# Changing a nanobody against nicotinamidase-related amidase, one mutant at a time

The target is nicotinamidase-related amidase.

Target sequence: MDKTALLIIDMQKDFVLQDAPWCIAGAHVTIPIIKKVLNVFREKKLPVFHIIRHYREDGSDVELPRRERFLAGTKIVVPGTEGAEVVDELAPEDGEYVVVKQRYSAFFMTELVLLLTRLGIETVVITGTQDPNCVRATAYDAISYDYKVTLISDATSSTTDEIHRQNLRDMAGIGVELMTSDQLIEDLS

Starting nanobody: QVQLQESGGGLVQAGGSLRLSCAASGSISGAVVVGWYRQAPGKLRELVAAIRGSGTIVYADSVKGRFTISRDNAKNTVYLQMNSLKAEDTAVYYCNAEYQRDDEGISYWGQGTQVTVSS

A model of the two together, with the target as the first chain:
């Protein structure tokens, strides 16, 4: 119980709010579900990690396949902009961690392993967006680092139900435990 | 292109019921999510209820147990049954269907229907 951390991945306004520049369809409906899980972690004083993506305004740190789109259109998740902020309902509180990434995995070239190791974390609980991208890459890395990985199936999002189911099946196949938010909350109570 | 038209709004006493309908001009079976949102004067638009493509339903805490969202794919219509209405439910209610195009979401909104709950 006390060796469990919550990861909330890419729940930033530019990705989640309807009509945002790089909106992921359906991501916003996970907000109330993630909030329920977040509230339990806060009540139990378990560690919370807000995993956020930042891009420099000049595009210098944007991965190659996204660079042209970023430079040609609205520059998303630039530090200091409203679009880079976590949605208001899930806003980080004092004592919670904010880990910045520029790629898909929350582990890739970030401080996440350092922080999880220092805290003695053994289990990571994954929520956020998107199942085939940042969620999947993070879950695979967490398995590779020998964390127990729990993914909250109703608190992640994909562009279609088929993509959602297929990615969850693949992640379960390598040892990711799937739970609903209600199942997790029951287990923590 | 999908056009959405809400109906069923009006004036109702507290404790009463209304049923909102949202008729779509085209198929909504391909939408990632369909739902109802509301905006009260001076406030931001907020989610009331949504149905994901999987059939999973999400409600705002403030309406859970009182409101029921449903859809009829054959009629391309989304419904919101609102029971035990309270004064704080007074708002313009909007229907939304959200689709994924390439790597971004695209929303279609109705014009809204006013719901006014008198105390």
């Amino acid at each position: 119980m006390d060796k469990t951390a919550l990861l909330i991945i890419d729940m930033q306004k530019d990705f989640v709010l309807q009509d945002a520049p790089w909106c992921i369809a359906g991501a916003h409906v996970t907000i109330p579900i993630i909030k329920k899980v977040l509230n339990v972690f806060r009540e139990k004083k378990l560690p919370v990690f807000h995993i956020i993506r930042h891009y420099r305004e000049d595009g210098s740190d944007v991965e190659l396949p996204r660079r042209e789109r970023f430079l040609a259109g609205t520059k998303i998740v630039v530090p200091g902009t409203e679009g880079a902020e976590v949605v208001d309902e899930l806003a980080p509180e004092d004592g919670e961690y904010v880990v910045v990434k520029q790629r898909y995995s929350a582990f890739f070239m970030t401080e996440l392993v350092l922080l999880l190791t220092r805290l003695g974390i053994e289990t990571v609980v994954i929520t956020g967006t998107q199942d085939p991208n940042c969620v999947r890459a993070t879950a695979y890395d967490a398995i590779s680092y020998d964390y127990k990985v729990t993914l909250i199936s109703d608190a992640t999002s994909s562009t279609t139900d088929e993509i959602h189911r297929q990615n969850l099946r693949d992640m379960a196949g390598i040892g990711v435990e799937l739970m609903t938010s209600d199942q997790l909350i029951e287990d923590l109570s | 292109q999908v056009q959405l038209q809400e109906s069923g709004g009006g004036l109702v006493q507290a404790g009463g019921s209304l049923r909102l309908s949202c008729a779509a001009s085209g198929s909504i079976s391909g939408a990632v999510v369909v739902g109802w949102y509301r905006q009260a004067p001076g406030k931001l638009r907020e989610l009331v209820a949504a149905i994901r493509g999987s059939g999973t339903i999400v409600y705002a805490d403030s309406v859970k147990g009182r409101f029921t969202i449903s859809r009829d794919n054959a009629k391309n219509t989304v419904y919101l049954q609102m029971n035990s209405l309270k004064a704080e439910d007074t708002a313009v209610y909007y229907c939304n269907a959200e689709y994924q195009r390439d790597d971004e979401g695209i929303s279609y909104w109705g014009q809204g229907t006013q719901v006014t709950v008198s105390s």

Nothing here was measured in a lab: the structures and the effects on binding are all computational predictions.

## p.Arg52Tyr + p.Ser54Arg

Residues are numbered sequentially along each chain, not by an antibody scheme. Both changes sit in CDR2 of the binder. Arg52 lay against the target's Val29, and its side chain hydrogen-bonded to the backbone of target Asp154 and Thr156. Ser54 only grazed the target's Asp161.

The calculation disfavored this mutant, so the starting design remained the running best. Tyr52 moved over to Gly26 and Val29, with a hydrogen bond to the backbone of Gly26, while Arg54 settled against Asp161 and His164. Losing Arg52's bonds to Asp154 and Thr156 may have contributed, but the two changes were made together and can't be separated.

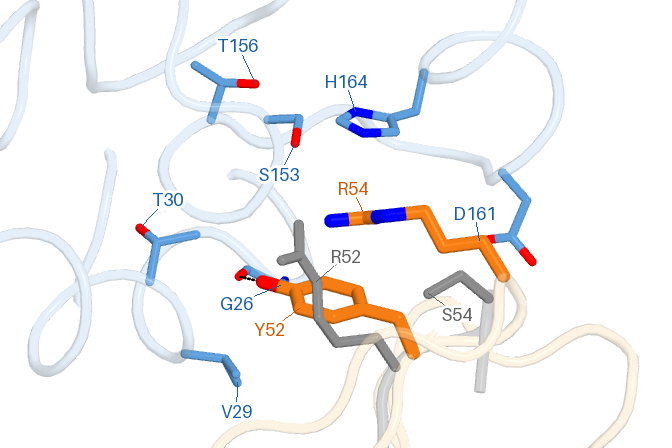
Close-up of p.Arg52Tyr and p.Ser54Arg, with the old side chains in gray, the new ones in orange and target residues including Val29, Asp161 and His164 in blue. In every panel, a dashed line is a polar contact in that particular model; a bond that most other predictions lack is treated as absent in the text.

## p.Ser54Thr

This mutant had a single change, again in CDR2. In the running best, Ser54 had only marginal contact with the target's Asp161.

Computed binding hardly moved, and the running best was kept. Thr54 did rest against Asp161 and His164 of the target. Threonine adds just one methyl group to serine, so the gain in contact was probably too small to matter by itself.

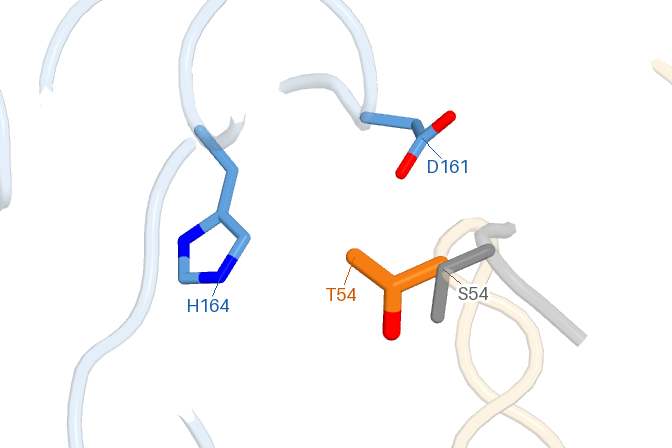
Close-up of p.Ser54Thr beside target residues Asp161 and His164.

## p.Val33Ile + p.Ser107Asn

Val33 is in CDR1 and had slight contact with the target's Gly26, His28 and Val29. Ser107, in CDR3, sat loosely near target Gln18 and Asp19.

Computed binding went down sharply, and the running best stayed in place. Locally both new residues looked busier: Ile33 pressed on Gly26 and Val29, and Asn107 hydrogen-bonded to Gln18. Elsewhere, the binder's Arg52 gave up its contact with Val29 and its bonds to the backbone of Asp154 and Thr156, forming a salt bridge with Asp161 instead. The bulkier Ile33 may have disturbed the fit around Val29, though the pair leaves that unproven.

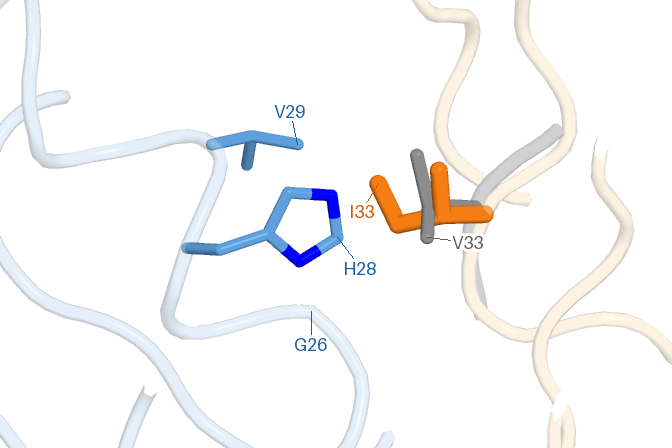
Close-up of p.Val33Ile beside target residues Gly26, His28 and Val29.

## p.Gly30Asn + p.Gly53Ser

Here two glycines gained side chains. Gly30 in CDR1 had no lasting contact with the target, and Gly53 in CDR2 came only marginally close to Asp161.

The mutant was favored by the calculation and became the running best, so Asn30 and Ser53 were carried forward. Their own contacts were practically unchanged, while the binder's Asp103 now also lay against the target's Arg69. The contacts don't explain the gain, and neither change can claim it alone.

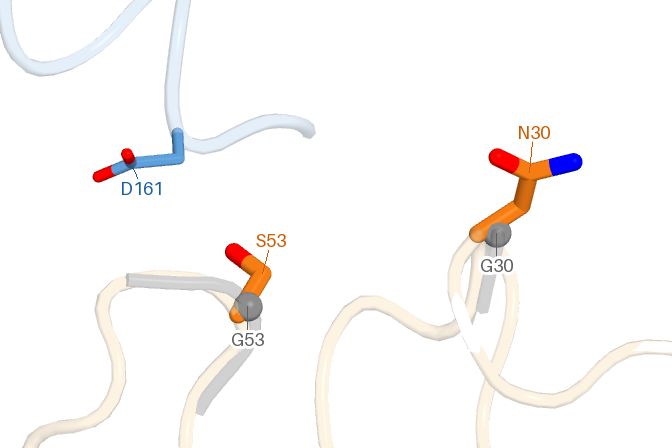
Close-up of p.Gly30Asn and p.Gly53Ser with target residue Asp161.

## p.Arg52Gln

Position 52 came up again, this time alone. Arg52 still touched the target's Val29 and held the backbone of Asp154 and Thr156 through its side chain.

Computed binding went down, and the running best was unchanged. Gln52 kept the contact with Val29 but made neither of the backbone hydrogen bonds. Glutamine is shorter than arginine and uncharged, which probably accounts for that loss. The binder's Tyr37 also lost a hydrogen bond to target Gln18, and Asp103 no longer rested on Arg69.

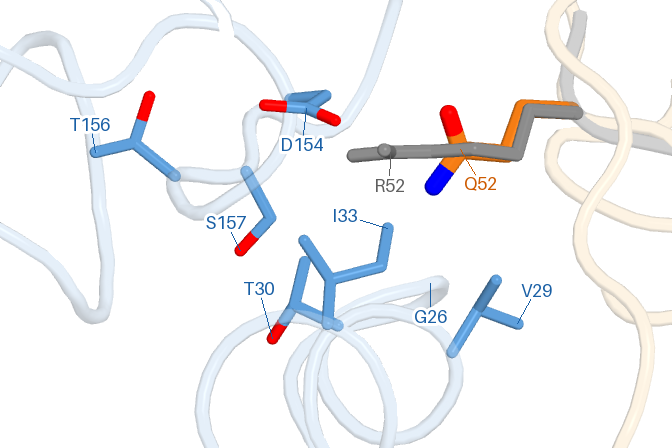
Close-up of p.Arg52Gln beside target residues including Val29, Asp154 and Thr156.

## p.Glu104Arg

Glu104 is in CDR3. It formed a salt bridge with the target's Arg69 in the starting design, but in the running best it had only fleeting contact with Pro21, Cys23 and Arg69.

The calculation favored this mutant, and Arg104 joined the running best. The new side chain touched the same three target residues just as lightly. Since arginine next to Arg69 puts two positive charges in one neighborhood, simple charge pairing doesn't account for the gain, and the contacts offer no other reason.

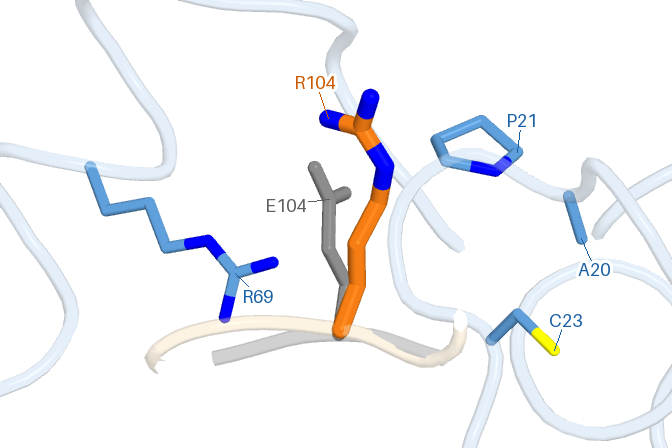
Close-up of p.Glu104Arg beside target residues Pro21, Cys23 and Arg69.

## p.Arg52Gln + p.Ser54Thr + p.Thr56Ile + p.Asp102Gly

Three of these changes are in CDR2 and one is in CDR3. Arg52 made its usual contacts with Val29, Asp154 and Thr156 of the target. Ser54 skimmed Asp161, while Thr56 and Asp102 had no lasting contact.

Computed binding went up, and all four changes were carried forward. Gln52 kept only its contact with Val29, but Thr54 now lay against the target's His164 and Ile56 against Asp154. Gly102 still touched nothing steadily. The new contacts at 54 and 56 may have made up for the hydrogen bonds lost at 52, but the group doesn't show which change helped.

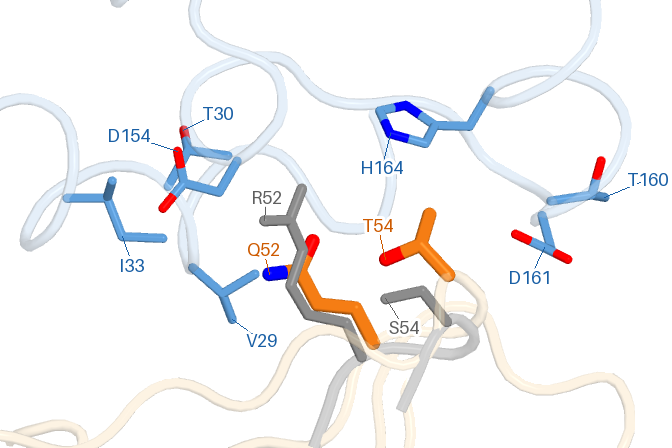
Close-up of p.Arg52Gln and p.Ser54Thr beside target residues including Val29, Asp154 and His164.

## p.Thr54Asn

This mutant changed only the newly installed Thr54, which rested against the target's His164.

It was disfavored by the calculation, so Thr54 stayed in the running best. Asn54 touched both Asp161 and His164, which is more contact than before. Asparagine is larger and more polar than threonine, and it may suit this spot less well for that reason.

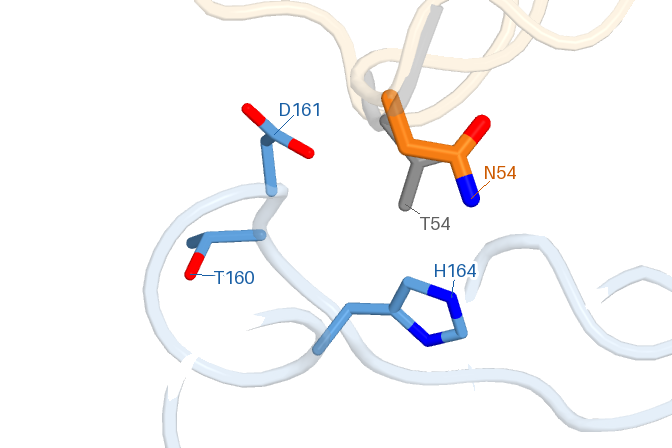
Close-up of p.Thr54Asn beside target residues Thr160, Asp161 and His164.

## p.Val58Phe + p.Tyr99Phe + p.Arg104Gln + p.Gly105Ala

Val58, in CDR2, lay against Pro32 and Ile33 of the target. The other three residues are in CDR3: Tyr99 just reached Ala25, Arg104 loosely met a group including Asp19 and Arg69, and Gly105 shared a backbone-to-backbone hydrogen bond with Cys23.

Computed binding fell a long way, and the running best was kept. Phe58 touched the same two residues, Phe99 and Gln104 still made only light contact, and Ala105 kept the backbone bond while also pressing on Cys23 and Ala25. Added bulk at 58 or 105 may have strained a close fit, but four changes at once leave the cause open.

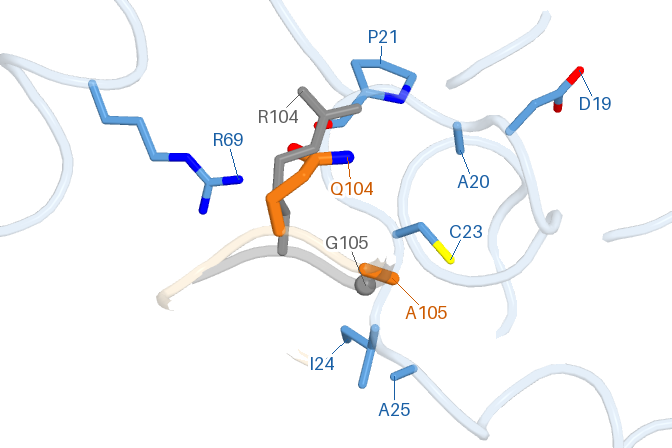
Close-up of p.Arg104Gln and p.Gly105Ala beside target residues including Cys23, Ala25 and Arg69.

## p.Val32Thr + p.Gly105His

Val32 in CDR1 sat against the target's Ala25 and Thr159. Gly105 in CDR3 still had its backbone bond with Cys23.

The calculation disfavored the pair, and the running best held. Thr32 kept its neighbors and added a hydrogen bond to the backbone of Thr159. His105 pressed on Cys23 and Ala25 but lost the backbone bond, and the binder's Glu98 exchanged its bond to His28 for one to Gln18. A side chain as large as histidine probably doesn't fit easily where glycine had been, although the change at 32 came with it.

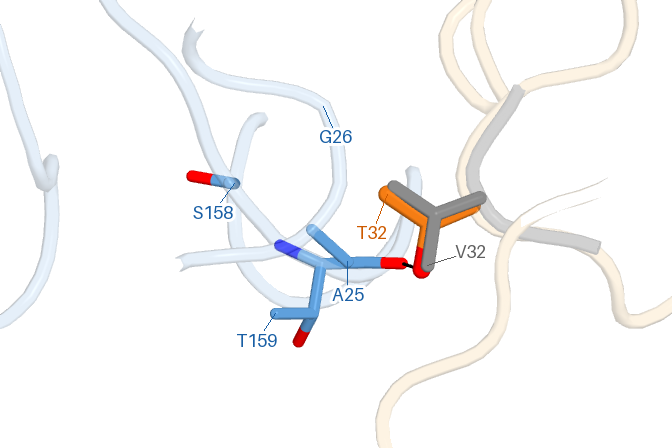
Close-up of p.Val32Thr beside target residues Ala25 and Thr159.

## p.Asn96Tyr

Asn96, in CDR3, hydrogen-bonded to the target's Gln18. It was the only residue changed.

Computed binding went down, and Asn96 was retained. Tyr96 turned to the target's His28, with a hydrogen bond and close contact, and the binder's Ser107 lost its own bond to Gln18. The likely cost was that polar Gln18 lost two partners when a small polar residue gave way to a large aromatic one.

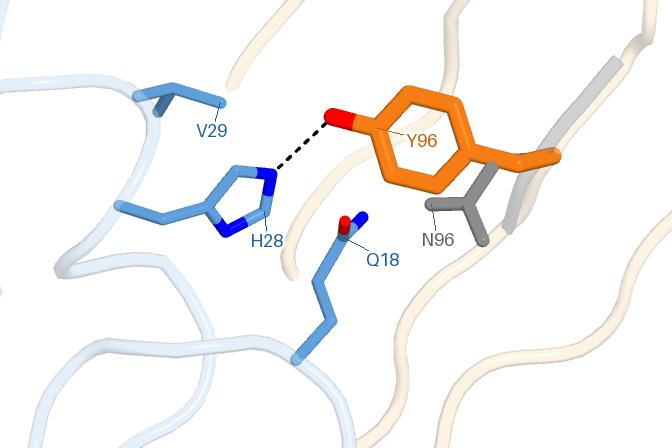
Close-up of p.Asn96Tyr beside target residues Gln18, His28 and Val29.

## p.Val32Ile + p.Ile56Phe + p.Tyr99Phe + p.Arg104Ser

Val32 rested on the target's Ala25 and Thr159, and Ile56 on Asp154. Tyr99 had slight contact with Ala25, and Arg104 had loose contact with several residues, Arg69 among them.

This mutant was strongly disfavored by the calculation, leaving the running best as it was. Yet contacts grew: Ile32 also reached Thr160, Phe56 also reached Ser153, and Ser104 hydrogen-bonded to Arg69. Phe99 was still marginal. The contacts therefore don't explain the drop, and no single change can be blamed.

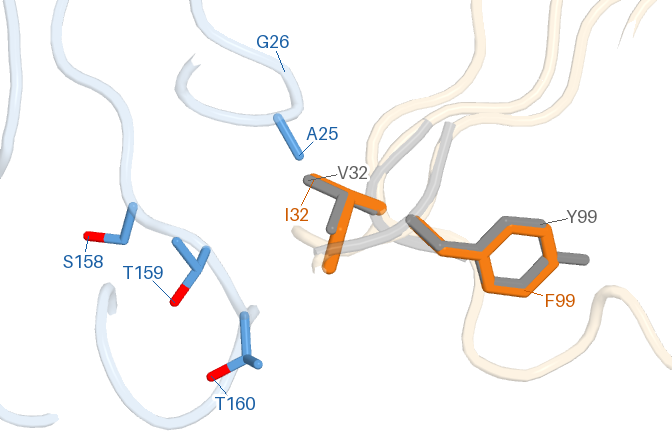
Close-up of p.Val32Ile and p.Tyr99Phe beside target residues including Ala25, Thr159 and Thr160.

## p.Ser53Gly + p.Ile56Val + p.Tyr99Trp + p.Arg104Glu

By now the side chain of Ser53 hydrogen-bonded to the backbone of the target's Thr159. Ile56 lay on Asp154, Tyr99 brushed Ala25, and Arg104 hovered near Arg69 and its neighbors. Two of these changes, at 53 and 104, restored residues from the starting design.

Computed binding dropped heavily, and the running best survived intact. Gly53 has no side chain with which to hold Thr159, Val56 only grazed Ile33, and Trp99 and Glu104 made slight contact. The binder's Glu98 and Ser107 also lost their bonds to His28 and Gln18. These losses fit the result, but they can't be assigned to one change.

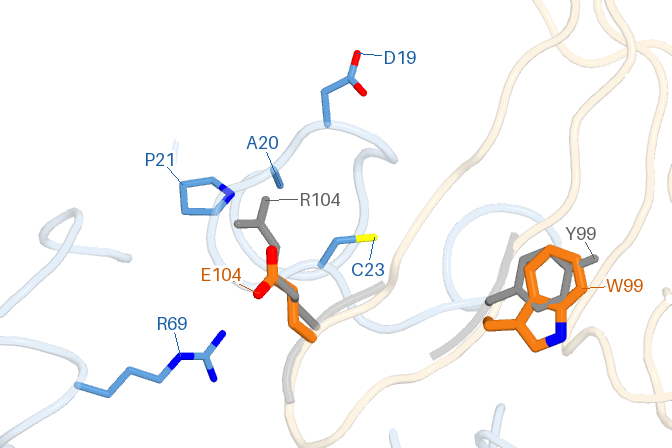
Close-up of p.Tyr99Trp and p.Arg104Glu beside target residues including Pro21, Cys23 and Arg69.

## p.Arg104Ile

Arg104 was changed alone here, from the same loose contact with Asp19, Ala20, Pro21, Cys23 and Arg69 of the target.

The calculation saw practically no difference, so the running best kept Arg104. Ile104 touched the same residues lightly, apart from Asp19. Isoleucine carries no charge, which suggests that a positive charge isn't essential here.

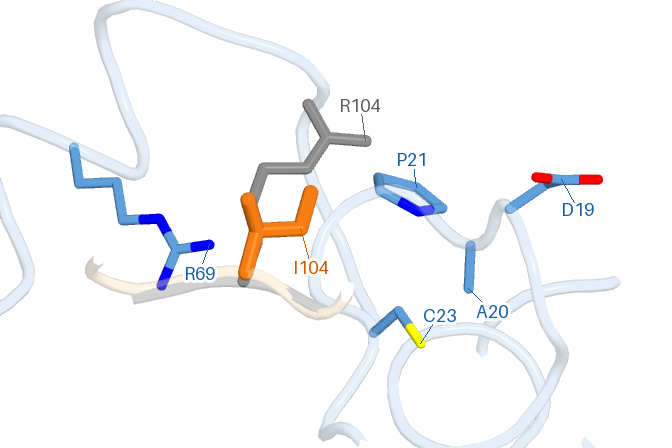
Close-up of p.Arg104Ile beside target residues including Asp19, Pro21 and Arg69.

## p.Ile56Thr + p.Asn96Trp + p.Glu98Pro + p.Ser107Asp

Ile56 lay on the target's Asp154, while Asn96 and Ser107 both hydrogen-bonded to Gln18. Glu98 rested on Ala25 and used its side chain to bond to His28 and the backbone of Gly26.

Computed binding went down steeply, and the running best stood. Thr56 bonded to Asp154, Trp96 spread over Gly26, His28 and Val29, and Asp107 held Gln18 but came close to Asp19, which has the same charge. Pro98 kept only contact with Ala25 and Gly26. Proline can't replace the hydrogen bonds of a glutamate side chain, which may be part of the loss, though four changes were mixed.

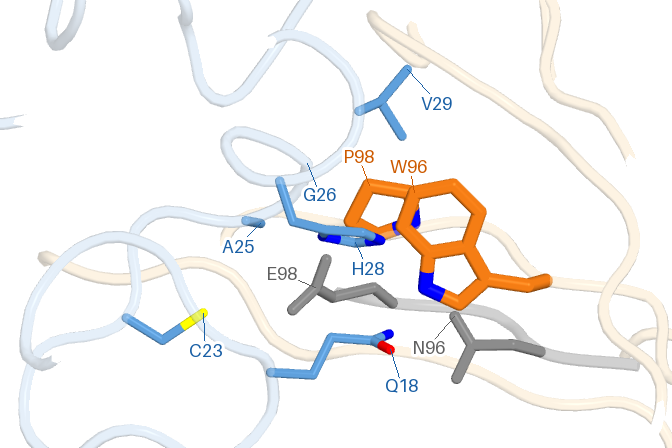
Close-up of p.Asn96Trp and p.Glu98Pro beside target residues including Gln18, Gly26 and His28.

## The final design

The overall best is the running best after the four-change mutant at 52, 54, 56 and 102. It differs from the start by Asn30, Gln52, Ser53, Thr54, Ile56, Gly102 and Arg104. Its computed binding is far better than the starting design's, and its modelled pose is a confident one.

Final nanobody: QVQLQESGGGLVQAGGSLRLSCAASGSISNAVVVGWYRQAPGKLRELVAAIQSTGIIVYADSVKGRFTISRDNAKNTVYLQMNSLKAEDTAVYYCNAEYQRGDRGISYWGQGTQVTVSS

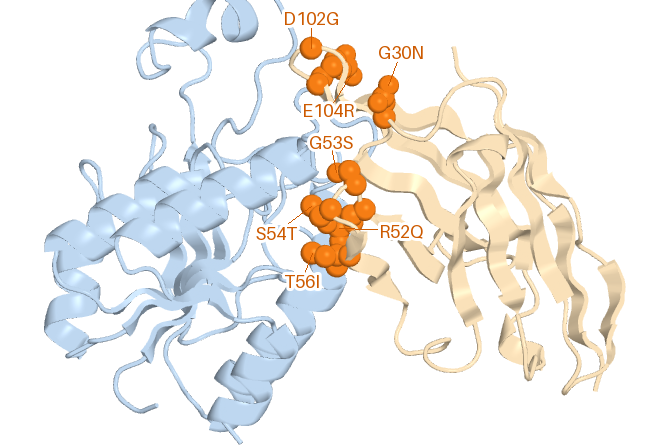
The whole final complex, with the target in pale blue, the binder in pale orange and the side chains that differ from the start as orange spheres.

## What this target wants from a binder

In CDR3, the predictions favor a small polar residue at 96 facing the target's Gln18: tyrosine did worse alone, and tryptophan appeared in a group that did much worse. Glu98 fits between His28 and the backbone of Gly26, and Asp103 pairs with the positive Arg69. Asp103 was never changed, and Glu98 only within a group, so their value is inferred from contacts. Glycine looks best at 105, beside Cys23, since both larger replacements came in disfavored mutants. At 104, arginine and isoleucine were about equal, and arginine was predicted to be better than glutamate.

Val32, Val33 and Val58 give modest greasy contact with Ala25, Val29, Pro32 and Ile33. Larger side chains there appeared only in mutants with much weaker computed binding, always alongside other changes.

In CDR2, threonine at 54 suits the area by His164 better than asparagine does, though it was no better than serine when tested alone in the starting design. Isoleucine at 56 outlasted phenylalanine, valine and threonine, all tried in groups. Position 52 depends on its company: glutamine was disfavored alone but accepted along with three other changes.

What the predictions advise against is bulk beside Cys23, large aromatics in place of Asn96, and giving up Glu98's hydrogen bonds. An acidic residue at 107, near Asp19, is also a doubtful choice. More contact wasn't a reliable guide, because several mutants gained contacts and still had weaker computed binding.